The target is a spore coat protein from Bacillota, possibly a single domain of it.

Target sequence: MKNIATKELNYVKDFLSWELLSAKKCYQYAQQETNPQRKQLFMDTVNVHQQNYMSLLNYINQLNNEKNNTNTMNMNQGGQVH

Starting antibody Fv, numbered sequentially along each chain: VH: QVQLQESGPGLVKPSQTLSLTCTVSAYSITSGGAWNWIRQHPGKGLEWIGYIDYSGNTNYNPSLKSRVTISRDTSKNQFSLKLSSVTAADTAVYYCARLGVLFGFDSWGQGTTLTVSS VL: DIQMTQSPSSLSASVGDRVTITCRASQNISIVLAWYQQKPGKVPKPLIYSADLRASGVPSRFSGSGSGTDFTLTISSLQPEDVATYFCHQWISLPWTFGAGTKLELK

Here is the predicted structure of the unmutated complex.
Amino acid sequence: MKNIATKELNYVKDFLSWELLSAKKCYQYAQQETNPQRKQLFMDTVNVHQQNYMSLLNYINQLNNEKNNTNTMNMNQGGQVH
Amino acid sequence: QVQLQESGPGLVKPSQTLSLTCTVSAYSITSGGAWNWIRQHPGKGLEWIGYIDYSGNTNYNPSLKSRVTISRDTSKNQFSLKLSSVTAADTAVYYCARLGVLFGFDSWGQGTTLTVSS
Amino acid sequence: DIQMTQSPSSLSASVGDRVTITCRASQNISIVLAWYQQKPGKVPKPLIYSADLRASGVPSRFSGSGSGTDFTLTISSLQPEDVATYFCHQWISLPWTFGAGTKLELK
């Protein structure tokens, strides 16, 4: 539903940005790291942020694709879709 | 190091279904990233078609969604594009590419030219 | 859909010139922008990621900047091998979209 909608999509879009910023930071630390174990920790963390990014992106697109106008949407009306 | 290679026909007739396969080497398509199809029309820019990601989720460009299916064969480390009901407007170079989220499209195939002609 | 507007659509410059190409997003995309270089007859190659992170093997004369909606690719001293078309790309929101490209030629 569209109401779900612009403001909440902006929050999730901001969270997508945060995941990428975190991945970028961890990557930069990994590139500077000389200790092999610490380098691997930063690279593992990059991968987690990338996976989180994909999960969030898929969630947003699933909401858009379902075309459900569920009456269970409660943001504006208590249970109505659209 | 990741290598992608497109395969498929170079010529397809109008109304037929285009079928392309991308073979991925040196990285498992289930390990991460999103595995994309992108096309470039003659003399024009790039258009994202869709992806299948490491967990098997798909997303398609809404402009093509009714005609596109992307699937994968994880045992062969391949993913594929089917584009139905092609017309001359679908003539383009088709690329497969990996989105490694931090790095954008960090690995591209060589591209394969599809011509739609009677 | 987020539209990516590149300027200029083409330009000519001399070896050694500072070249600036811009990309504007119709909505805030944070730093989720990449630049690609495509030489004639070749595949696009990654150039800049996350607005300002150079891809492996990219010369230091290439730099990116910006966040939000306005982004810039700069070549500090143009070389003959930099003749190409440059594309920007956002991936914060589906559908992922590209700029129309900037064709860079030597004078």

The structures and binding effects below are computed, so they are plausible estimates rather than measurements.

## Step 1

Heavy-chain S31N, A34V, Y51V and V101E together are inferior to the starting design by the score. Heavy-chain Tyr51 in CDR-H2 lies against target Met54 and hydrogen-bonds to target Asn58, whereas the short, nonpolar valine does neither. That loss is a likely contributor, since the other substituted positions change their contacts little.

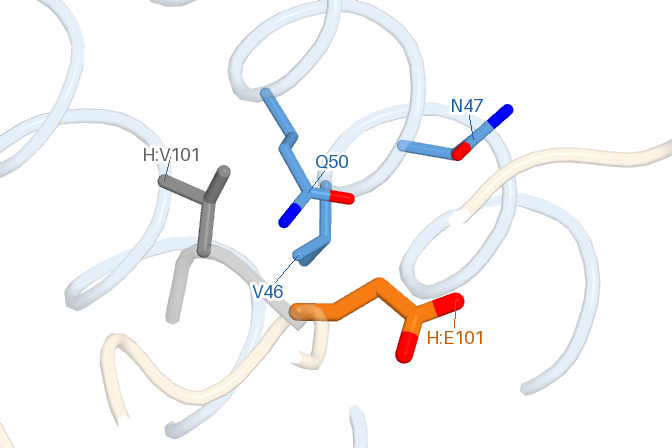
Heavy-chain V101E near target Val46, Asn47 and Gln50, with the old binder overlaid on the new pose (old side chain gray, new orange, target blue). Dashes in these pictures mark polar contacts in a single prediction; the text follows the consensus of the predictions, so the two can differ.

## Step 2

Heavy-chain D53F with light-chain I92S and L94V leaves predicted affinity about unchanged. Heavy-chain Phe53 trades the aspartate's hydrogen bond to target Asn58 for packing against target Met54, Leu57 and Asn58, while both smaller CDR-L3 residues recede. The pose shifts and CDR-H2 finds new hydrogen bonds, which may offset the losses. The starting design remains the running best.

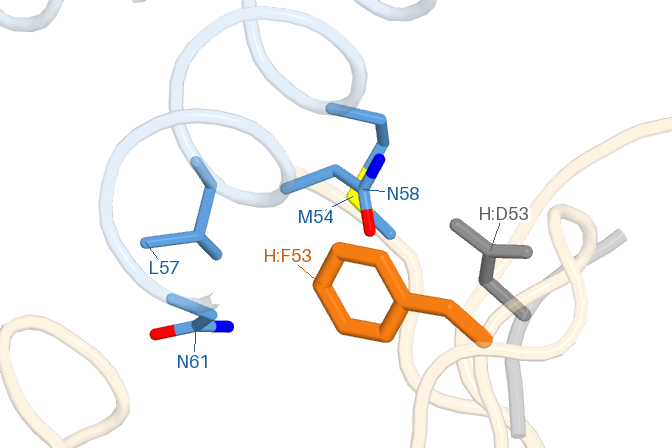
Heavy-chain D53F with target Met54, Leu57, Asn58 and Asn61.

## Step 3

Heavy-chain N57H with light-chain S30L and L53S is predicted to boost binding greatly. Heavy-chain His57 keeps the contact with target Asn58, now through a broader ring. Light-chain Leu30 settles against target Ser17, which serine only grazes. Light-chain Ser53 gives up packing against target Lys24 and Tyr27 but hydrogen-bonds to the lysine. Elsewhere, the backbone of heavy-chain Leu102 gains a hydrogen bond to target Gln50. The credit cannot be divided, and all three substitutions enter the running best.

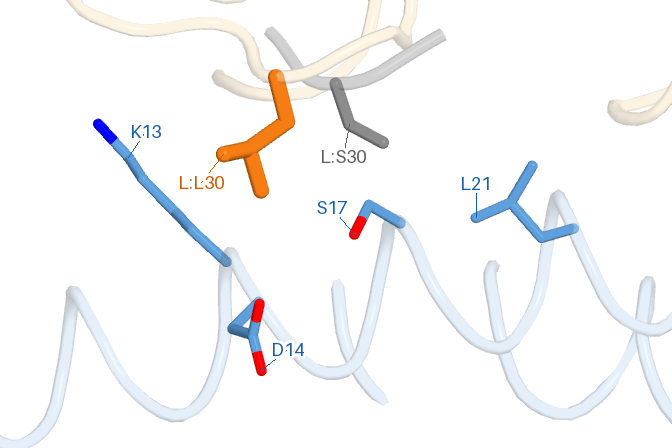
Light-chain S30L with target Lys13, Asp14, Ser17 and Leu21.

## Step 4

Heavy-chain Y51S and L102V with light-chain I31V and W96V strongly underperform the running best in silico. Every side chain shrinks. Heavy-chain Ser51 reaches neither Met54 nor Asn58 of the target, and heavy-chain Val102 loses target Tyr27 and Gln50. Light-chain Val31 only skims target Leu21, and light-chain Val96 leaves target Leu57. Less nonpolar surface is probably buried along the target's helices.

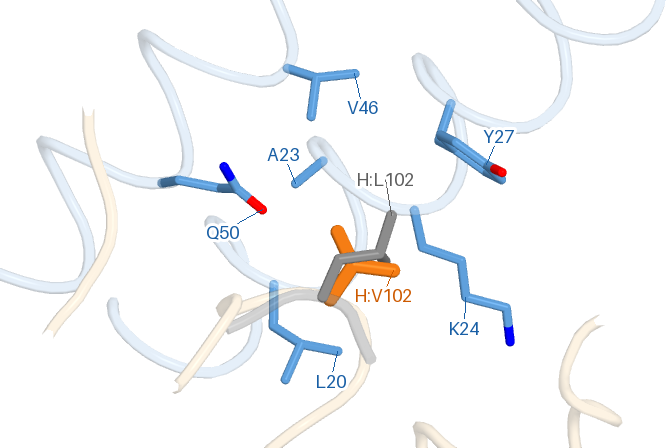
Heavy-chain L102V with target Ala23, Lys24, Tyr27 and Gln50.

## Step 5

Heavy-chain D53K, H57L and F103L are computed to be highly unfavorable. In the running best, heavy-chain Asp53 and His57 both engage target Asn58, and heavy-chain Phe103 rests against target Tyr27. The variant cannot be placed reliably, so its contacts offer no explanation. A long cation replacing the short aspartate is one possible cause.

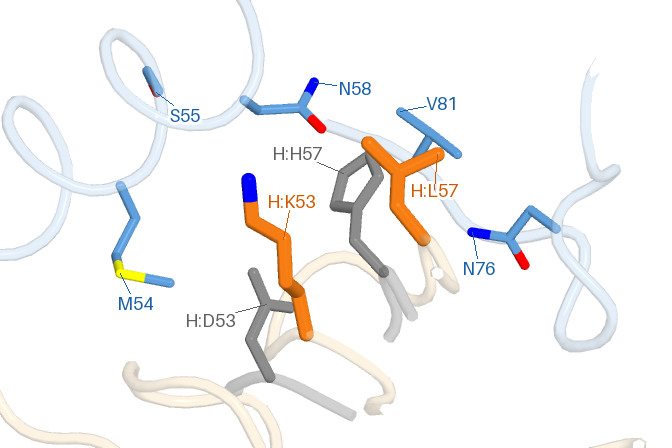
Heavy-chain D53K and H57L with target Met54, Ser55 and Asn58.

## Step 6

With heavy-chain Y54Q and G100T plus light-chain S53L and W96F, predicted affinity is lower. Heavy-chain Gln54 only brushes target Gln51, where tyrosine offers a flat packing face. Light-chain Leu53 drops the hydrogen bond to target Lys24 and gains nothing in this pose. Light-chain Phe96 still covers target Leu57, and heavy-chain position 100 stays peripheral, so the first two losses are the more visible suspects.

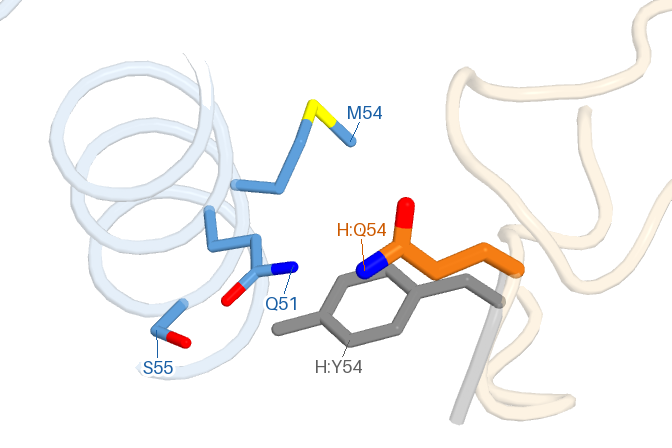
Heavy-chain Y54Q with target Gln51, Met54 and Ser55.

## Step 7

Heavy-chain L102I with light-chain I31L and Y49I is predicted to diminish binding. Heavy-chain Ile102 retains packing with target Ala23, Lys24 and Tyr27 but loses the backbone hydrogen bond to target Gln50. Light-chain Leu31 loosens from target Leu21. Replacing the light-chain framework residue Tyr49 removes a contact with target Lys24, whose salt bridge to light-chain Asp52 also disappears. Shape appears to matter even among similarly hydrophobic side chains.

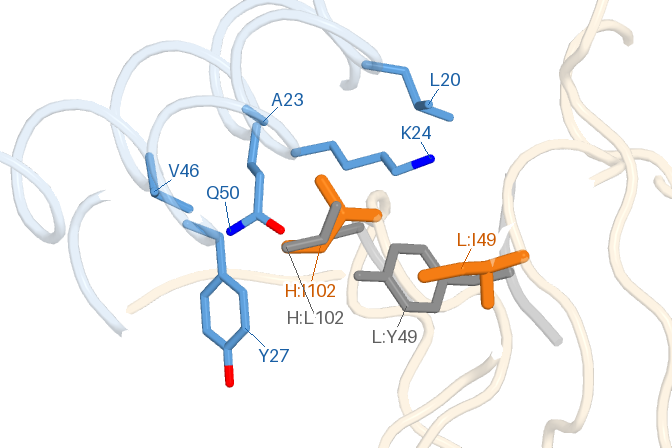
Heavy-chain L102I and light-chain Y49I with target Ala23, Lys24, Tyr27 and Gln50.

## Step 8

Heavy-chain G100N and F103E with light-chain S53K and I92V are inferior by the score. Heavy-chain Glu103 largely abandons the aromatic contact with target Tyr27, and the shorter light-chain Val92 withdraws from target Lys13 and Leu16. Light-chain Lys53 loses the hydrogen bond to target Lys24, and the neighboring salt bridge goes too, perhaps because the two lysines repel. Heavy-chain Asn100 remains marginal.

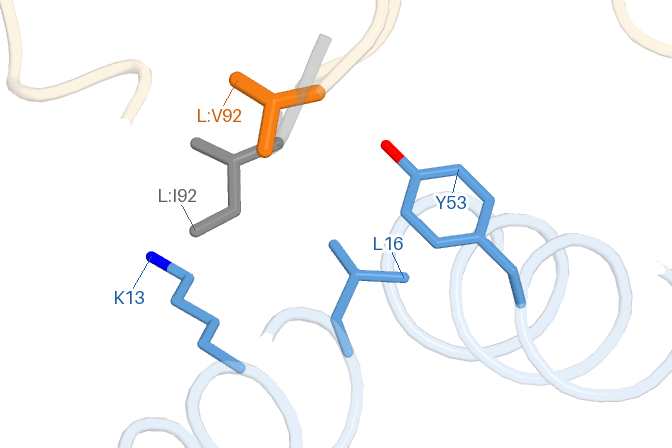
Light-chain I92V with target Lys13, Leu16 and Tyr53.

## Step 9

Predicted affinity is much lower after heavy-chain D53T and L102I with light-chain I31T. Target Asn58 loses its hydrogen bonds to both heavy-chain position 53 and heavy-chain Tyr51. Heavy-chain Ile102 again lacks the bond to target Gln50 and shifts from target Lys24 toward Val46. The smaller, more polar light-chain Thr31 leaves target Leu21. Weakening these separate patches at once plausibly explains the large drop.

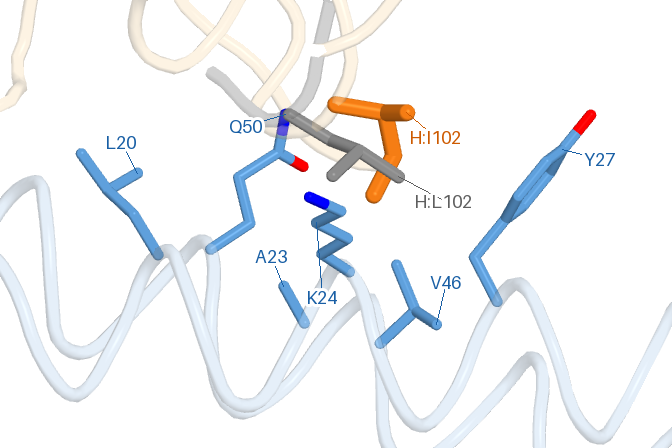
Heavy-chain L102I with target Ala23, Tyr27, Val46 and Gln50.

## Step 10

The variant with heavy-chain D53Y and H57N and light-chain W96F underperforms in silico. Heavy-chain Tyr53 lies against target Met54 but gives up the hydrogen bond to target Asn58, and heavy-chain Asn57 makes no lasting contact. Light-chain Phe96 preserves the contact with target Leu57, so the poorer hold on target Asn58 looks the likelier cause.

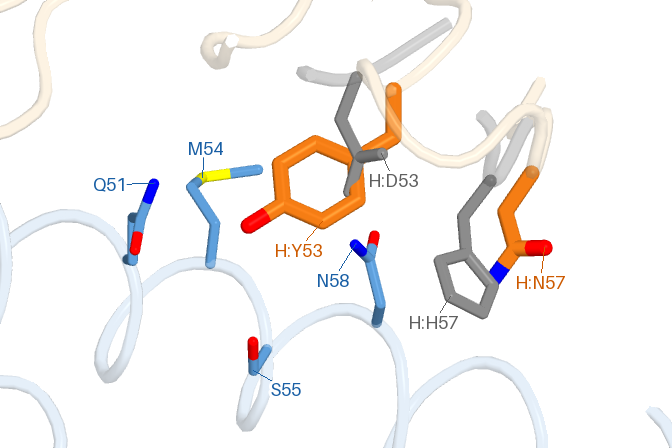
Heavy-chain D53Y and H57N with target Met54 and Asn58.

## Step 11

Heavy-chain S31N and L102F with light-chain S53D are predicted to diminish binding sharply. Heavy-chain Asn31 adds backbone hydrogen bonds to target Asn47 and Gln51. Light-chain Asp53 forms a salt bridge with target Lys24, but light-chain Asp52 loses its own, so the bridge merely moves. Heavy-chain Phe102 reaches target Leu20 while losing Lys24 and Gln50. The ring may fit poorly, though the contacts hardly account for so large a decline.

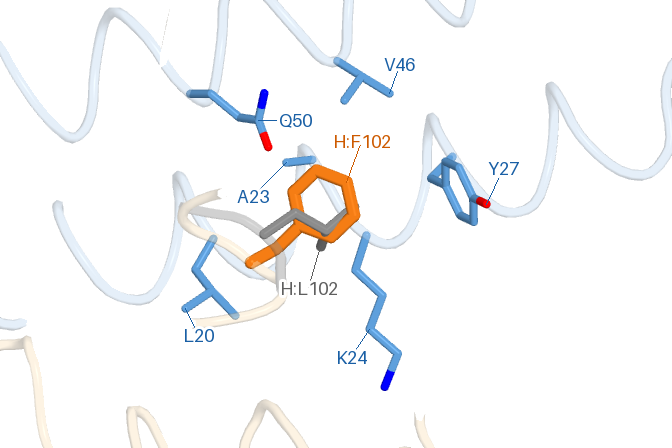
Heavy-chain L102F with target Leu20, Ala23, Lys24, Tyr27 and Gln50.

## Step 12

Heavy-chain Y54L and L102F with light-chain L30D and L94V are far inferior by the score. Light-chain Asp30 hydrogen-bonds to target Ser17 but sits near target Asp14, where repulsion is likely. Heavy-chain Leu54 scarcely meets target Gln51, heavy-chain Phe102 lacks the bond to target Gln50, and light-chain Val94 leaves target Leu57 and Asn61. That last substitution also appears in the neutral step 2, making it a weaker suspect.

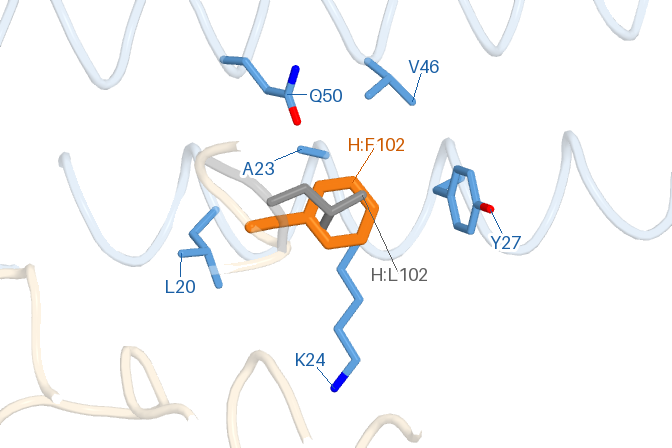
Heavy-chain L102F with target Ala23, Lys24, Tyr27 and Gln50.

## Step 13

Heavy-chain G100I with light-chain L30S, S53L and L94G is computed to be favorable. Both restored light-chain residues make contact, Ser30 with target Ser17 and Leu53 with target Lys24. Heavy-chain Ile100 only grazes target Gln50, and light-chain Gly94 gives up target Leu57 and Asn61.

These direct contacts do not explain the gain. A small resettling may, as light-chain Ile31 and Ser50 engage target Lys24 and heavy-chain framework Lys65 hydrogen-bonds to target Asn65. All four substitutions pass into the running best.

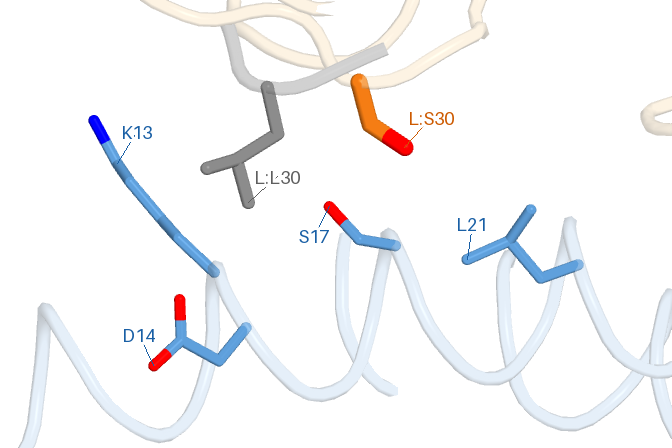
Light-chain L30S with target Lys13, Asp14, Ser17 and Leu21.

## Step 14

Heavy-chain S55Y, T58K and L102F give lower predicted affinity than the new running best. Heavy-chain Tyr55 only brushes the target's terminal His82, and heavy-chain Lys58 preserves a backbone hydrogen bond to target Asn61. Heavy-chain Phe102 keeps all of leucine's contacts this time. However, heavy-chain Phe103 leaves target Tyr27, and heavy-chain Tyr54 leaves target Gln51 and Met54, suggesting that the added bulk displaces neighbors.

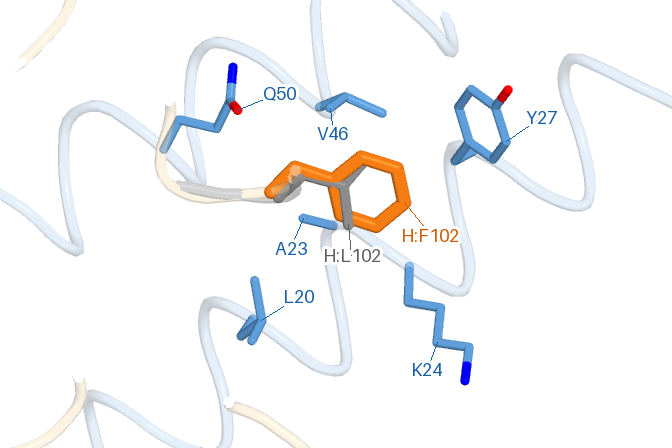
Heavy-chain L102F with target Ala23, Lys24, Tyr27 and Gln50.

## Step 15

Heavy-chain D53Y, H57N and I100N underperform in silico. As in step 10, heavy-chain Tyr53 contacts target Met54 without hydrogen-bonding to target Asn58. Heavy-chain Asn57 does stay against that asparagine, and heavy-chain Asn100 is as peripheral as isoleucine. Heavy-chain Tyr54 also loses target Met54, so the new ring may be displacing an existing contact while sacrificing a polar one.

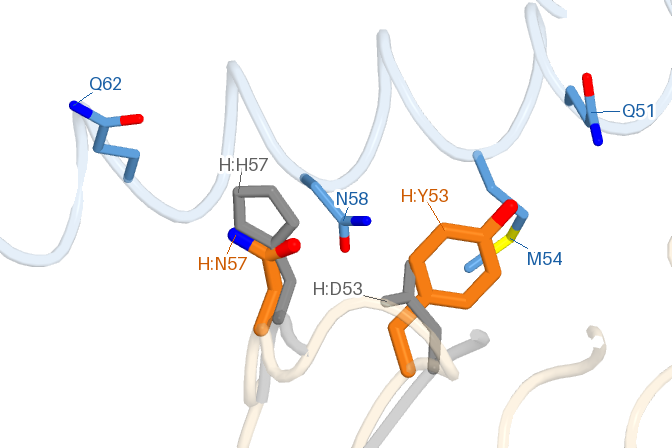
Heavy-chain D53Y and H57N with target Gln51, Met54 and Asn58.

## Step 16

Heavy-chain D53R, I100L and F103G with light-chain D52G are computed to be strongly unfavorable. They remove the aspartate that bonds to target Asn58, the ring against target Tyr27 and the salt-bridge partner of target Lys24. No dependable pose emerges, so new contacts cannot be read. Like step 5, this variant pairs a cation at heavy-chain position 53 with loss of heavy-chain Phe103, and their effects cannot be separated.

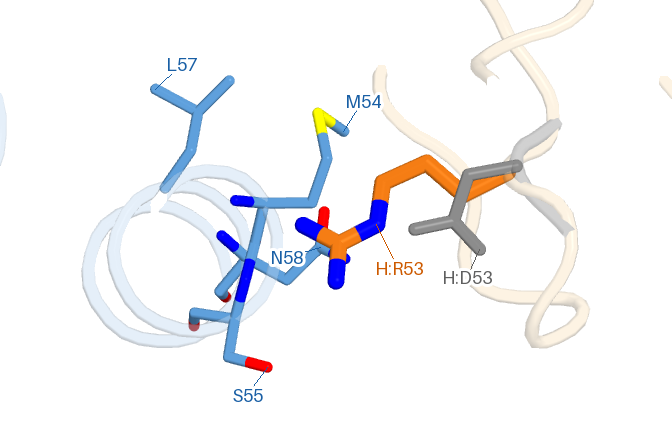
Heavy-chain D53R, overlaid on the earlier design's pose, with target Met54, Ser55, Leu57 and Asn58.

## The final design and the target's preferences

The overall best comes from step 13, with a confidently modelled interface and much higher predicted affinity than the start. Its net substitutions are heavy-chain N57H and G100I and light-chain L94G.

Final sequence: VH: QVQLQESGPGLVKPSQTLSLTCTVSAYSITSGGAWNWIRQHPGKGLEWIGYIDYSGHTNYNPSLKSRVTISRDTSKNQFSLKLSSVTAADTAVYYCARLIVLFGFDSWGQGTTLTVSS VL: DIQMTQSPSSLSASVGDRVTITCRASQNISIVLAWYQQKPGKVPKPLIYSADLRASGVPSRFSGSGSGTDFTLTISSLQPEDVATYFCHQWISGPWTFGAGTKLELK

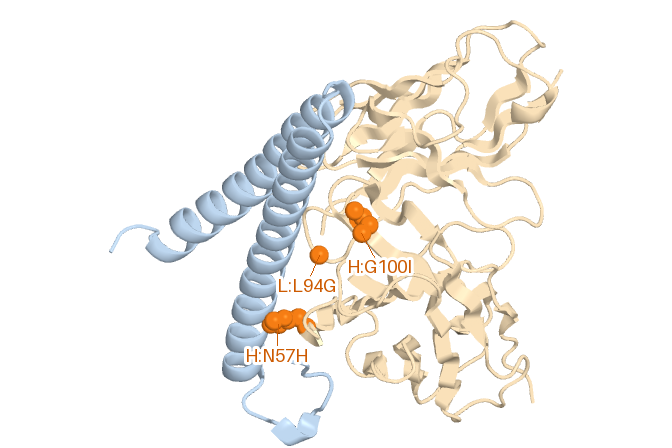
The final complex, with the target pale blue, the binder pale orange and side chains that differ from the start as orange spheres.

Because substitutions always come in groups, the preferences are inferences. Around target Gln51, Met54 and Asn58, the predictions favor rings and hydrogen-bonding groups: heavy-chain Tyr51, Asp53, Tyr54 and His57. Of these, His57 is the only substitution surviving from the large gain in step 3. Near target Ala23, Tyr27 and Gln50, they favor heavy-chain Leu102 with the aromatic Phe103.

In the light chain, the predictions favor nonpolar Ile31 and Val32 over target Leu20 and Leu21, Ile92 against target Leu16, and Trp91 and Trp96 against target Tyr53 and Leu57. Target Lys24 is best served by a salt bridge from light-chain Asp52, with leucine or serine at light-chain position 53. Light-chain position 30 accepts either of those residues too, and light-chain position 94 needs no side chain.

The predictions disfavor variants that shrink the main packing residues, replace heavy-chain Leu102 with valine, isoleucine or phenylalanine, or put a cation at heavy-chain position 53. They also argue against an acid beside target Asp14 or a base beside target Lys24.